Mutating a minibinder against steroid delta-isomerase

The target is steroid delta-isomerase from Serratia: MNHRTLRPEELVQQQLEAHNARDIDAFLACWAEDAQYYQHPDKLLASGKAELREYHIARFREPSLFAERVKRIVVANKVVDQLRVTRNFPNGRGSMDVLVIYEITQGKIARAWITVGPCVVDEGAL

The starting binder is: MKLKFEQDGNIVTLGVKYKGAKEYLEVVVTLKQFEEAVKVFKEAVKNGEGKEGVPDEVLELTKKEIDELTLEELEVFSRYALSYAMKNHPEIDI

A model of the two together, with the target as the first chain:
């Protein structure tokens, strides 16, 4: 039986699609068991799949959550995504720009670094 | 306008239902993110910042610990704390 190993960008794309489907199991399957998730440069947000689950399951409950890929850069085992993420804010729906650096090792996301820009709330959200 | 504040383990939900809306607008964060949002909002108010558009009764609530707030106070307070943090503190990664 032949298995095709996903290229780094294909794995990150699969993870993004799972995120947007709010499929926590498919999402976590893209990550290494001992994966480390940082706010850039060094603030650890989640270590290992159990913490990644807790961190993301809250977000997956939000009805308007959606991450649009604006740009992707691939160099060797690194994938950098610029995302525009739709979120709810107390005064309305809006979006924020997000940069994520993914490091893929042995076919899984081993580490990632996120940078979140300021939110922009749509006026007149009712 | 109607508000709700719910906690389910480490998940916190603030719901805001504007007049005329059919459903709540829900903001969902982790308890850790909520606590960080409260911290930065209180610090801003203490330093003479973050007060624009904030009712006096909410500014008075910043002087209490979060566990001293009634549910009704928490609903109102969390709306302002989360708004401030999401706008001014992207490092919290809400």
């Amino acid at each position: 039986m032949n298995h095709r190993t996903l290229r780094p960008e294909e794995l990150v794309q699969q993870q993004l699609e799972a995120h947007n489907a709010r499929d926590i199991d498919a999402f976590l399957a893209c990550w290494a068991e001992d994966a480390q998730y940082y706010q850039h440069p060094d603030k650890l947000l989640a270590s290992g799949k159990a913490e990644l689950r807790e961190y993301h399951i809250a977000r997956f409950r939000e009805p308007s959550l959606f991450a649009e890929r604006v740009k992707r850069i691939v160099v060797a085992n690194k994938v950098v995504d610029q995302l525009r993420v739709t979120r709810n804010f107390p005064n309305g729906r809006g979006s924020m720009d997000v940069l994520v650096i993914y490091e893929i090792t042995q076919g899984k996301i081993a580490r990632a670094w996120i940078t979140v820009g300021p939110c922009v709330v749509d006026e007149g959200a009712l | 306008m109607k508000l709700k504040f719910e906690q389910d383990g480490n998940i916190v939900t603030l719901g805001v239902k504007y007049k005329g809306a059919k459903e709540y607008l829900e903001v969902v964060v982790t308890l850790k993110q909520f606590e960080e949002a409260v911290k930065v909002f209180k610090e801003a108010v203490k330093n003479g910042e973050g007060k624009e558009g904030v009712p006096d009764e909410v500014l008075e609530l910043t002087k209490k610990e979060i566990d001293e707030l009634t549910l009704e106070e928490l609903e109102v307070f969390s709306r302002y704390a989360l708004s401030y943090a999401m706008k001014n503190h992207p490092e919290i990664d809400i």

All structures and binding effects here are computed rather than measured, and may be mistaken.

The binder mutations D8F, L14F and E36Y leave predicted affinity about level, and none is kept. Asp8 and Glu36 give up salt bridges to the target's Arg61 and Lys43, while Phe14, on the second strand, rests against target Pro90 as leucine did. The two bridges appear dispensable in this combination.

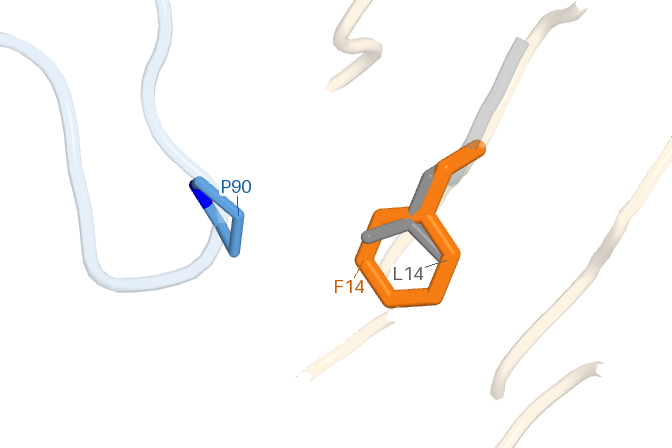
L14F beside target Pro90, with the old side chain gray, the new one orange and target residues blue. In every panel, a dashed line is a polar contact in that particular model; the text counts only contacts that most of the models share.

With D8R, L82R and E91K, predicted affinity decreases sharply, and the starting design remains the running best. The mutant cannot be placed reliably on the target. Previously, binder Asp8 paired with Arg61, Leu82 grazed Pro90 and Glu91 lay against Gln39. Added positive charge may be poorly tolerated on this arginine-rich surface.

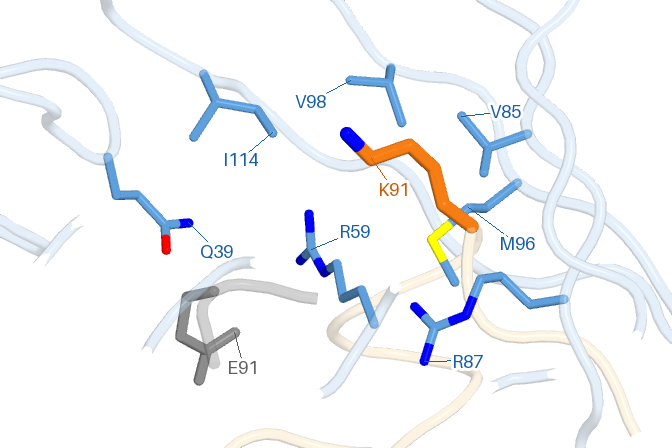
E91K, laid onto the earlier design's pose, near target Gln39, Arg59 and Arg87.

K4R, E57S and D93F make the modelled interaction much stronger, and this mutant becomes the running best. Of these positions, only 93, in the binder's terminal loop, has steady target contacts. Aspartate there formed hydrogen bonds to Tyr55 and a salt bridge to Arg59; phenylalanine instead makes a backbone hydrogen bond to Arg87. Its binder neighbor Ile94 moves its backbone bonding from Arg87 to Tyr55 and Arg59 and gains contact with Gln39. A better-seated loop is a plausible cause, although D93F is not tested alone.

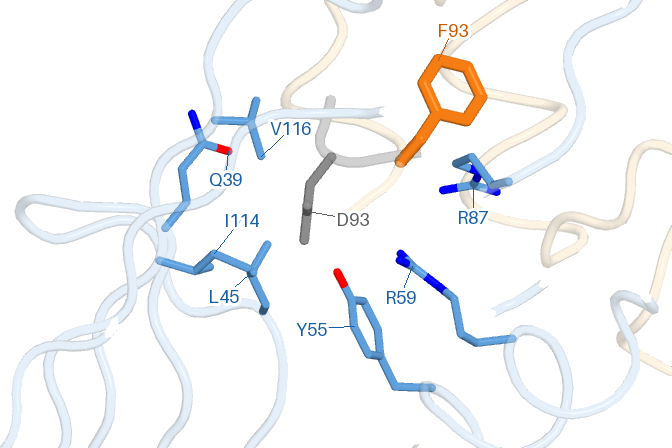
D93F among target Tyr55, Arg59, Arg87 and Ile114.

T30M with F93K is expected to hurt greatly and is discarded. Met30, on the third strand, makes fuller contact with target Ala58. Lys93 lies against the target's Tyr37 and Tyr55 but brings its positive charge close to Arg59, and binder Ile94 loses its contacts with Gln39, Tyr55 and Ile114. Repulsion may be unseating the loop.

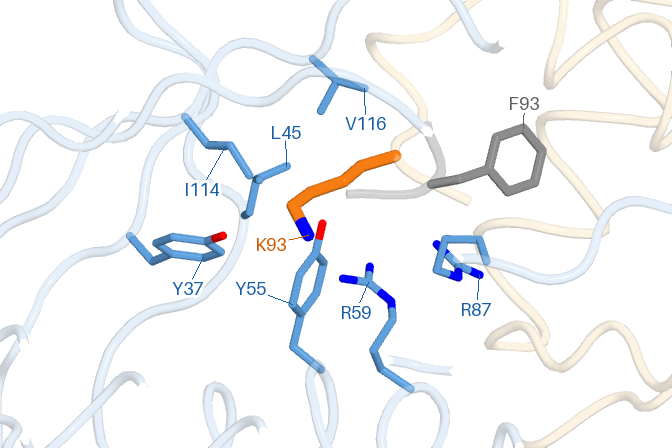
F93K with target Tyr37, Tyr55, Arg59 and Arg87.

The modelled interaction gets weaker with Y18Q and M86G, so neither stays. The binder's loop residue Tyr18 hydrogen-bonded to the backbone of target Pro90 and touched Leu126, whereas glutamine finds no lasting partner. On the third helix, Met86 covered target Phe89, which glycine scarcely reaches. Both losses may matter, despite new contacts elsewhere with Phe89 and Pro90.

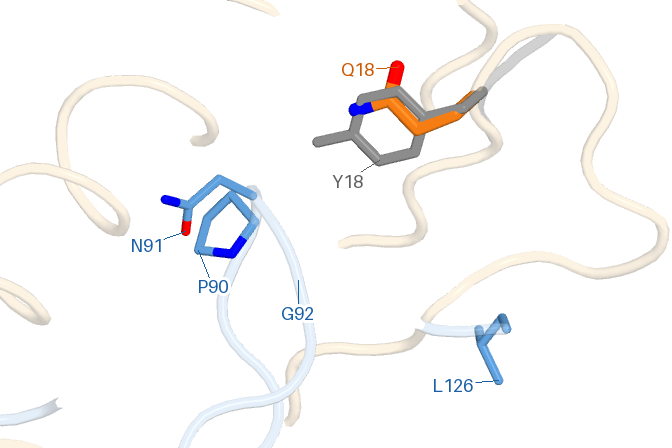
Y18Q near target Pro90, Asn91 and Leu126.

K32E, N47S and S78G bring no appreciable change in predicted affinity and are dropped. These helical positions have no steady target contact before or after mutation, which fits the neutral result.

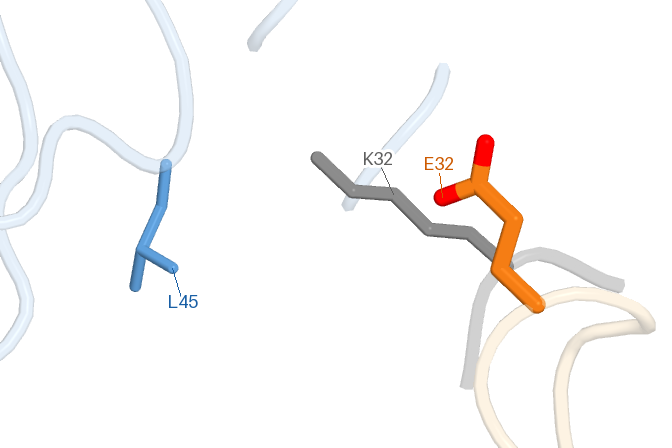
K32E shown with target Leu45.

After N10H and P90M, the modelled interaction is about as strong as before, and the running best stands. Binder position 10 still only brushes target Glu54. The binder's own Pro90 touched Val116, and methionine extends that contact to the target's Arg87, Phe89 and Met96. The contacts do not explain why this wider reach brings no gain.

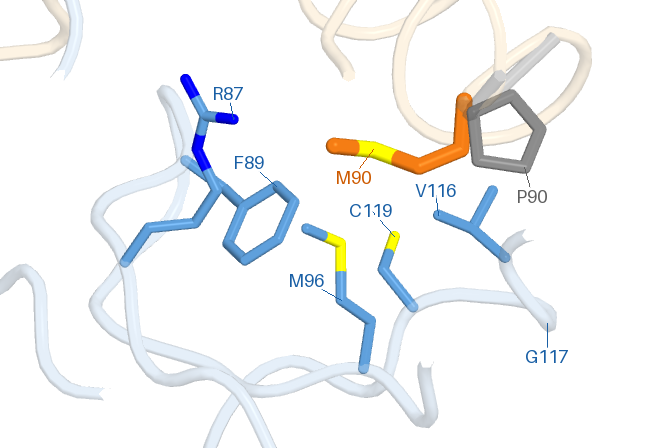
Binder mutation P90M among target Arg87, Phe89, Met96 and Val116.

Predicted affinity increases with T13I and L31K, and both join the running best. Ile13, on the second strand, just reaches target Arg61, where threonine had no steady contact. Position 31, on the first helix, stays out of the interface. So small a change in contacts leaves the gain unexplained.

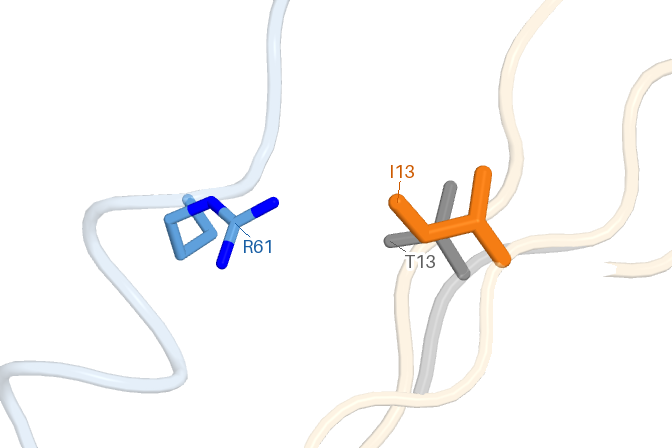
T13I beside target Arg61.

R4K, K31L and F93D, all returns to starting residues, make the modelled interaction much weaker and are rejected. Asp93 recovers its hydrogen bond to target Tyr55 and its salt bridge to Arg59, but binder Ile94 comes away from Gln39 and Ile114. The seating of Ile94 may be worth more than these polar bonds, which carry a cost in shedding water, though the other two reversions could contribute.

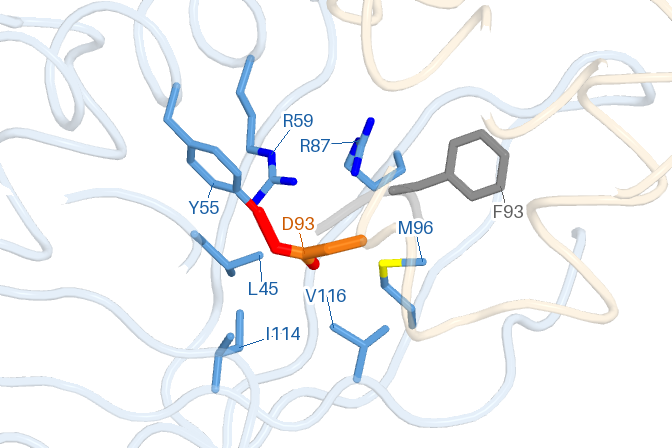
F93D with target Leu45, Tyr55, Arg59 and Arg87.

Combining V27L and S83N causes a large decrease in predicted affinity, and the pair is set aside. Val27, on the third strand, fitted against the target's Asn88, Phe89 and Pro90; leucine retains only Pro90. Asn83, on the third helix, presses closer to that proline than serine did and adds a hydrogen bond to target Asn91. Compact, strand-favoring valine probably suits this spot better, but Asn83 could also be at fault.

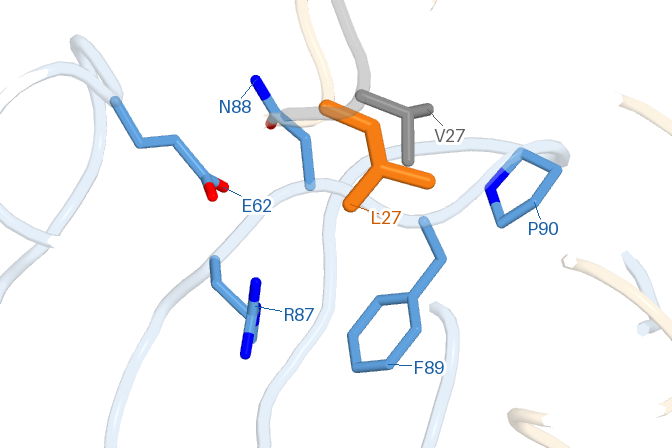
V27L near target Asn88, Phe89 and Pro90.

L82H and F93L together are expected to hurt and are not retained. His82 settles against target Pro90, which Leu82 only grazed, while binder Leu14 loses its hold on that ring. Leu93 preserves the backbone hydrogen bond to target Arg87. Either disturbed packing around the proline or the loss of the aromatic side chain could be responsible.

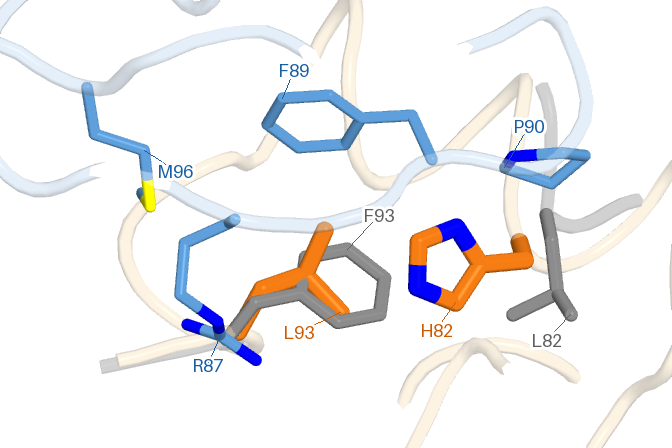
F93L and L82H with target Arg87, Phe89, Pro90 and Met96.

With N10T and V28D, the modelled interaction gets far weaker, leaving the running best unchanged. No dependable bound arrangement emerges. Asn10 was only marginally in touch with target Glu54, but Val28, on the third strand, lay against Arg61, Glu62 and Pro63 and made a backbone hydrogen bond to Arg87. Aspartate is the likelier culprit, since it favors strands poorly and would put a negative charge near Glu62.

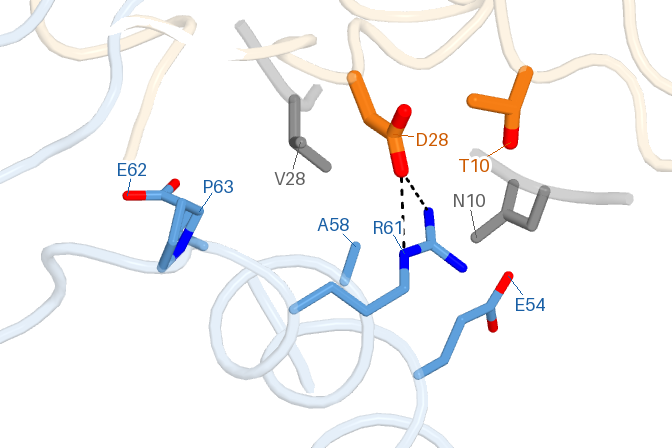
V28D and N10T with target Glu54, Arg61, Glu62 and Pro63.

M86I and I94H decrease predicted affinity, and neither is carried forward. Ile86 keeps target Phe89 and adds Pro90 and Cys119. Ile94 spanned the target's Gln39, Leu45, Ile114 and Val116; histidine keeps Leu45 and Ile114 and leans on Tyr55, but leaves the other two. Binder Pro90 also loses Val116. A polar ring may match this largely hydrophobic patch less well.

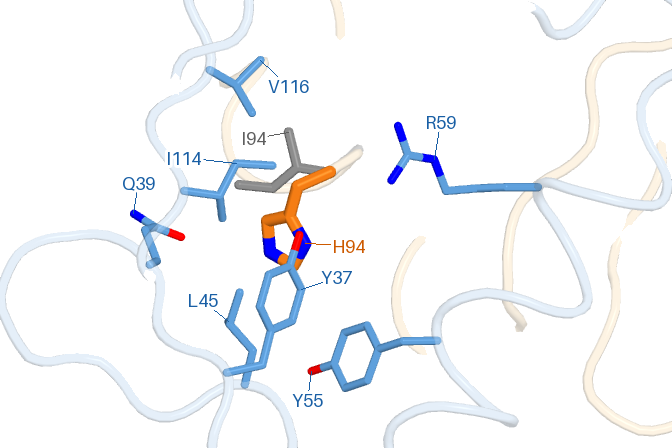
I94H among target Gln39, Leu45, Tyr55, Ile114 and Val116.

The mutant bearing V12L, V28E and F41Y has a much weaker modelled interaction and is discarded. Positions 12 and 41 make no steady target contact in either form. Glu28 gains a salt bridge to target Arg61, but its backbone bonds to Glu62 in place of Arg87, and binder Ile94 loses Gln39. An acid at position 28 again seems unsuitable, although the other mutations might disturb the binder's fold.

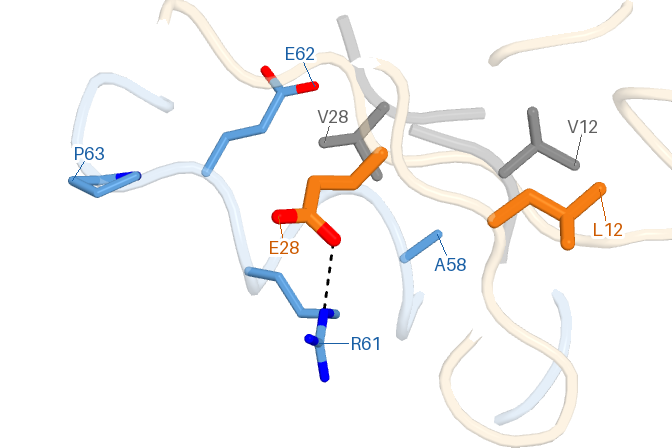
V28E and V12L with target Ala58, Arg61, Glu62 and Pro63.

For L14Y with I94V, predicted affinity decreases, so the running best holds. Tyr14 only skims target Pro90, against which leucine sat closely. The shorter Val94 still meets the target's Ile114 and Val116 but no longer reaches Gln39 or Leu45. Lost packing at either site could account for the result.

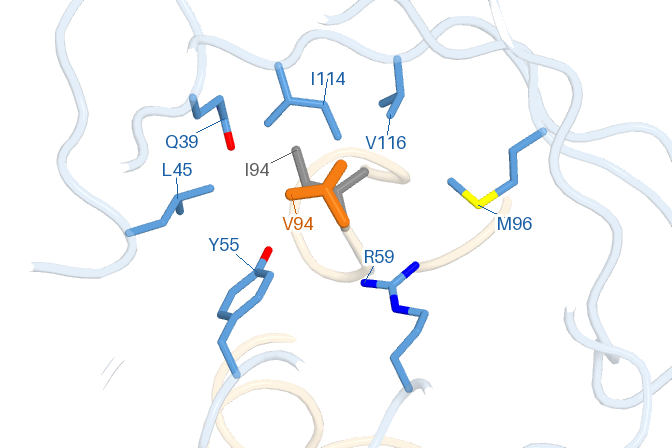
I94V near target Gln39, Leu45, Ile114 and Val116.

L14G, R79V and L82V are expected to hurt severely and are not adopted. The mutant has no trustworthy position on the target. All three original side chains met target Pro90, Leu14 closely and the others lightly. Shrinking them may strip away the proline's seat, and glycine may also destabilize the second strand.

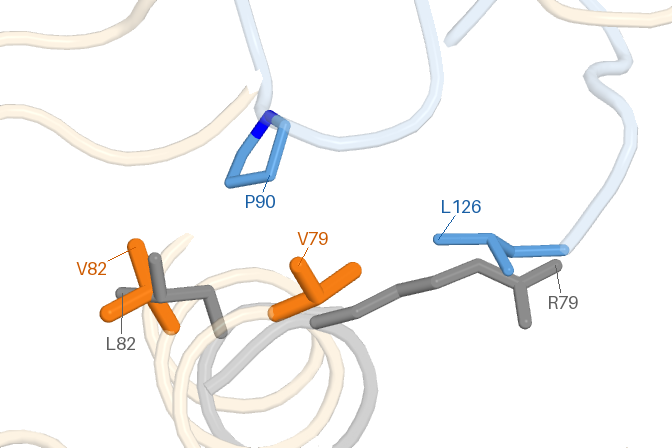
R79V and L82V with target Pro90 and Leu126.

The best design overall carries K4R, T13I, L31K, E57S and D93F, and its modelled interaction is far stronger than that of the starting binder: MKLRFEQDGNIVILGVKYKGAKEYLEVVVTKKQFEEAVKVFKEAVKNGEGKEGVPDSVLELTKKEIDELTLEELEVFSRYALSYAMKNHPEIFI

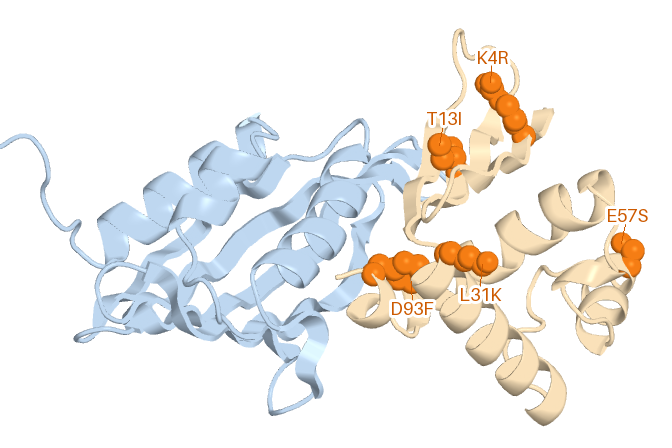
The final complex, with the target pale blue, the binder pale orange and side chains that differ from the start as orange spheres.

The predictions favor a binder that surrounds the target's Asn88 to Gly92 segment with mostly hydrophobic side chains. Binder Leu14, Leu25, Val27 and Met86 provide the packing, while Tyr18 and the backbone of Glu26 add hydrogen bonds. Nearby, binder Ile11 and Val28 supply branched, nonpolar side chains against the target's Ala58 to Pro63 stretch. The salt bridge from binder Asp8 to Arg61 appears less important.

In the binder's terminal loop, the predictions favor phenylalanine at 93 and isoleucine at 94, the latter long enough to span the target's Gln39, Leu45, Ile114 and Val116. They argue against either charge at 93, acids at 28, leucine at 27, a shorter or more polar residue at 94, and trimming the side chains around target Phe89 and Pro90. These preferences are inferred from mutations made in groups, but they repeatedly suggest that a new salt bridge or hydrogen bond is a poor trade for well-fitted packing.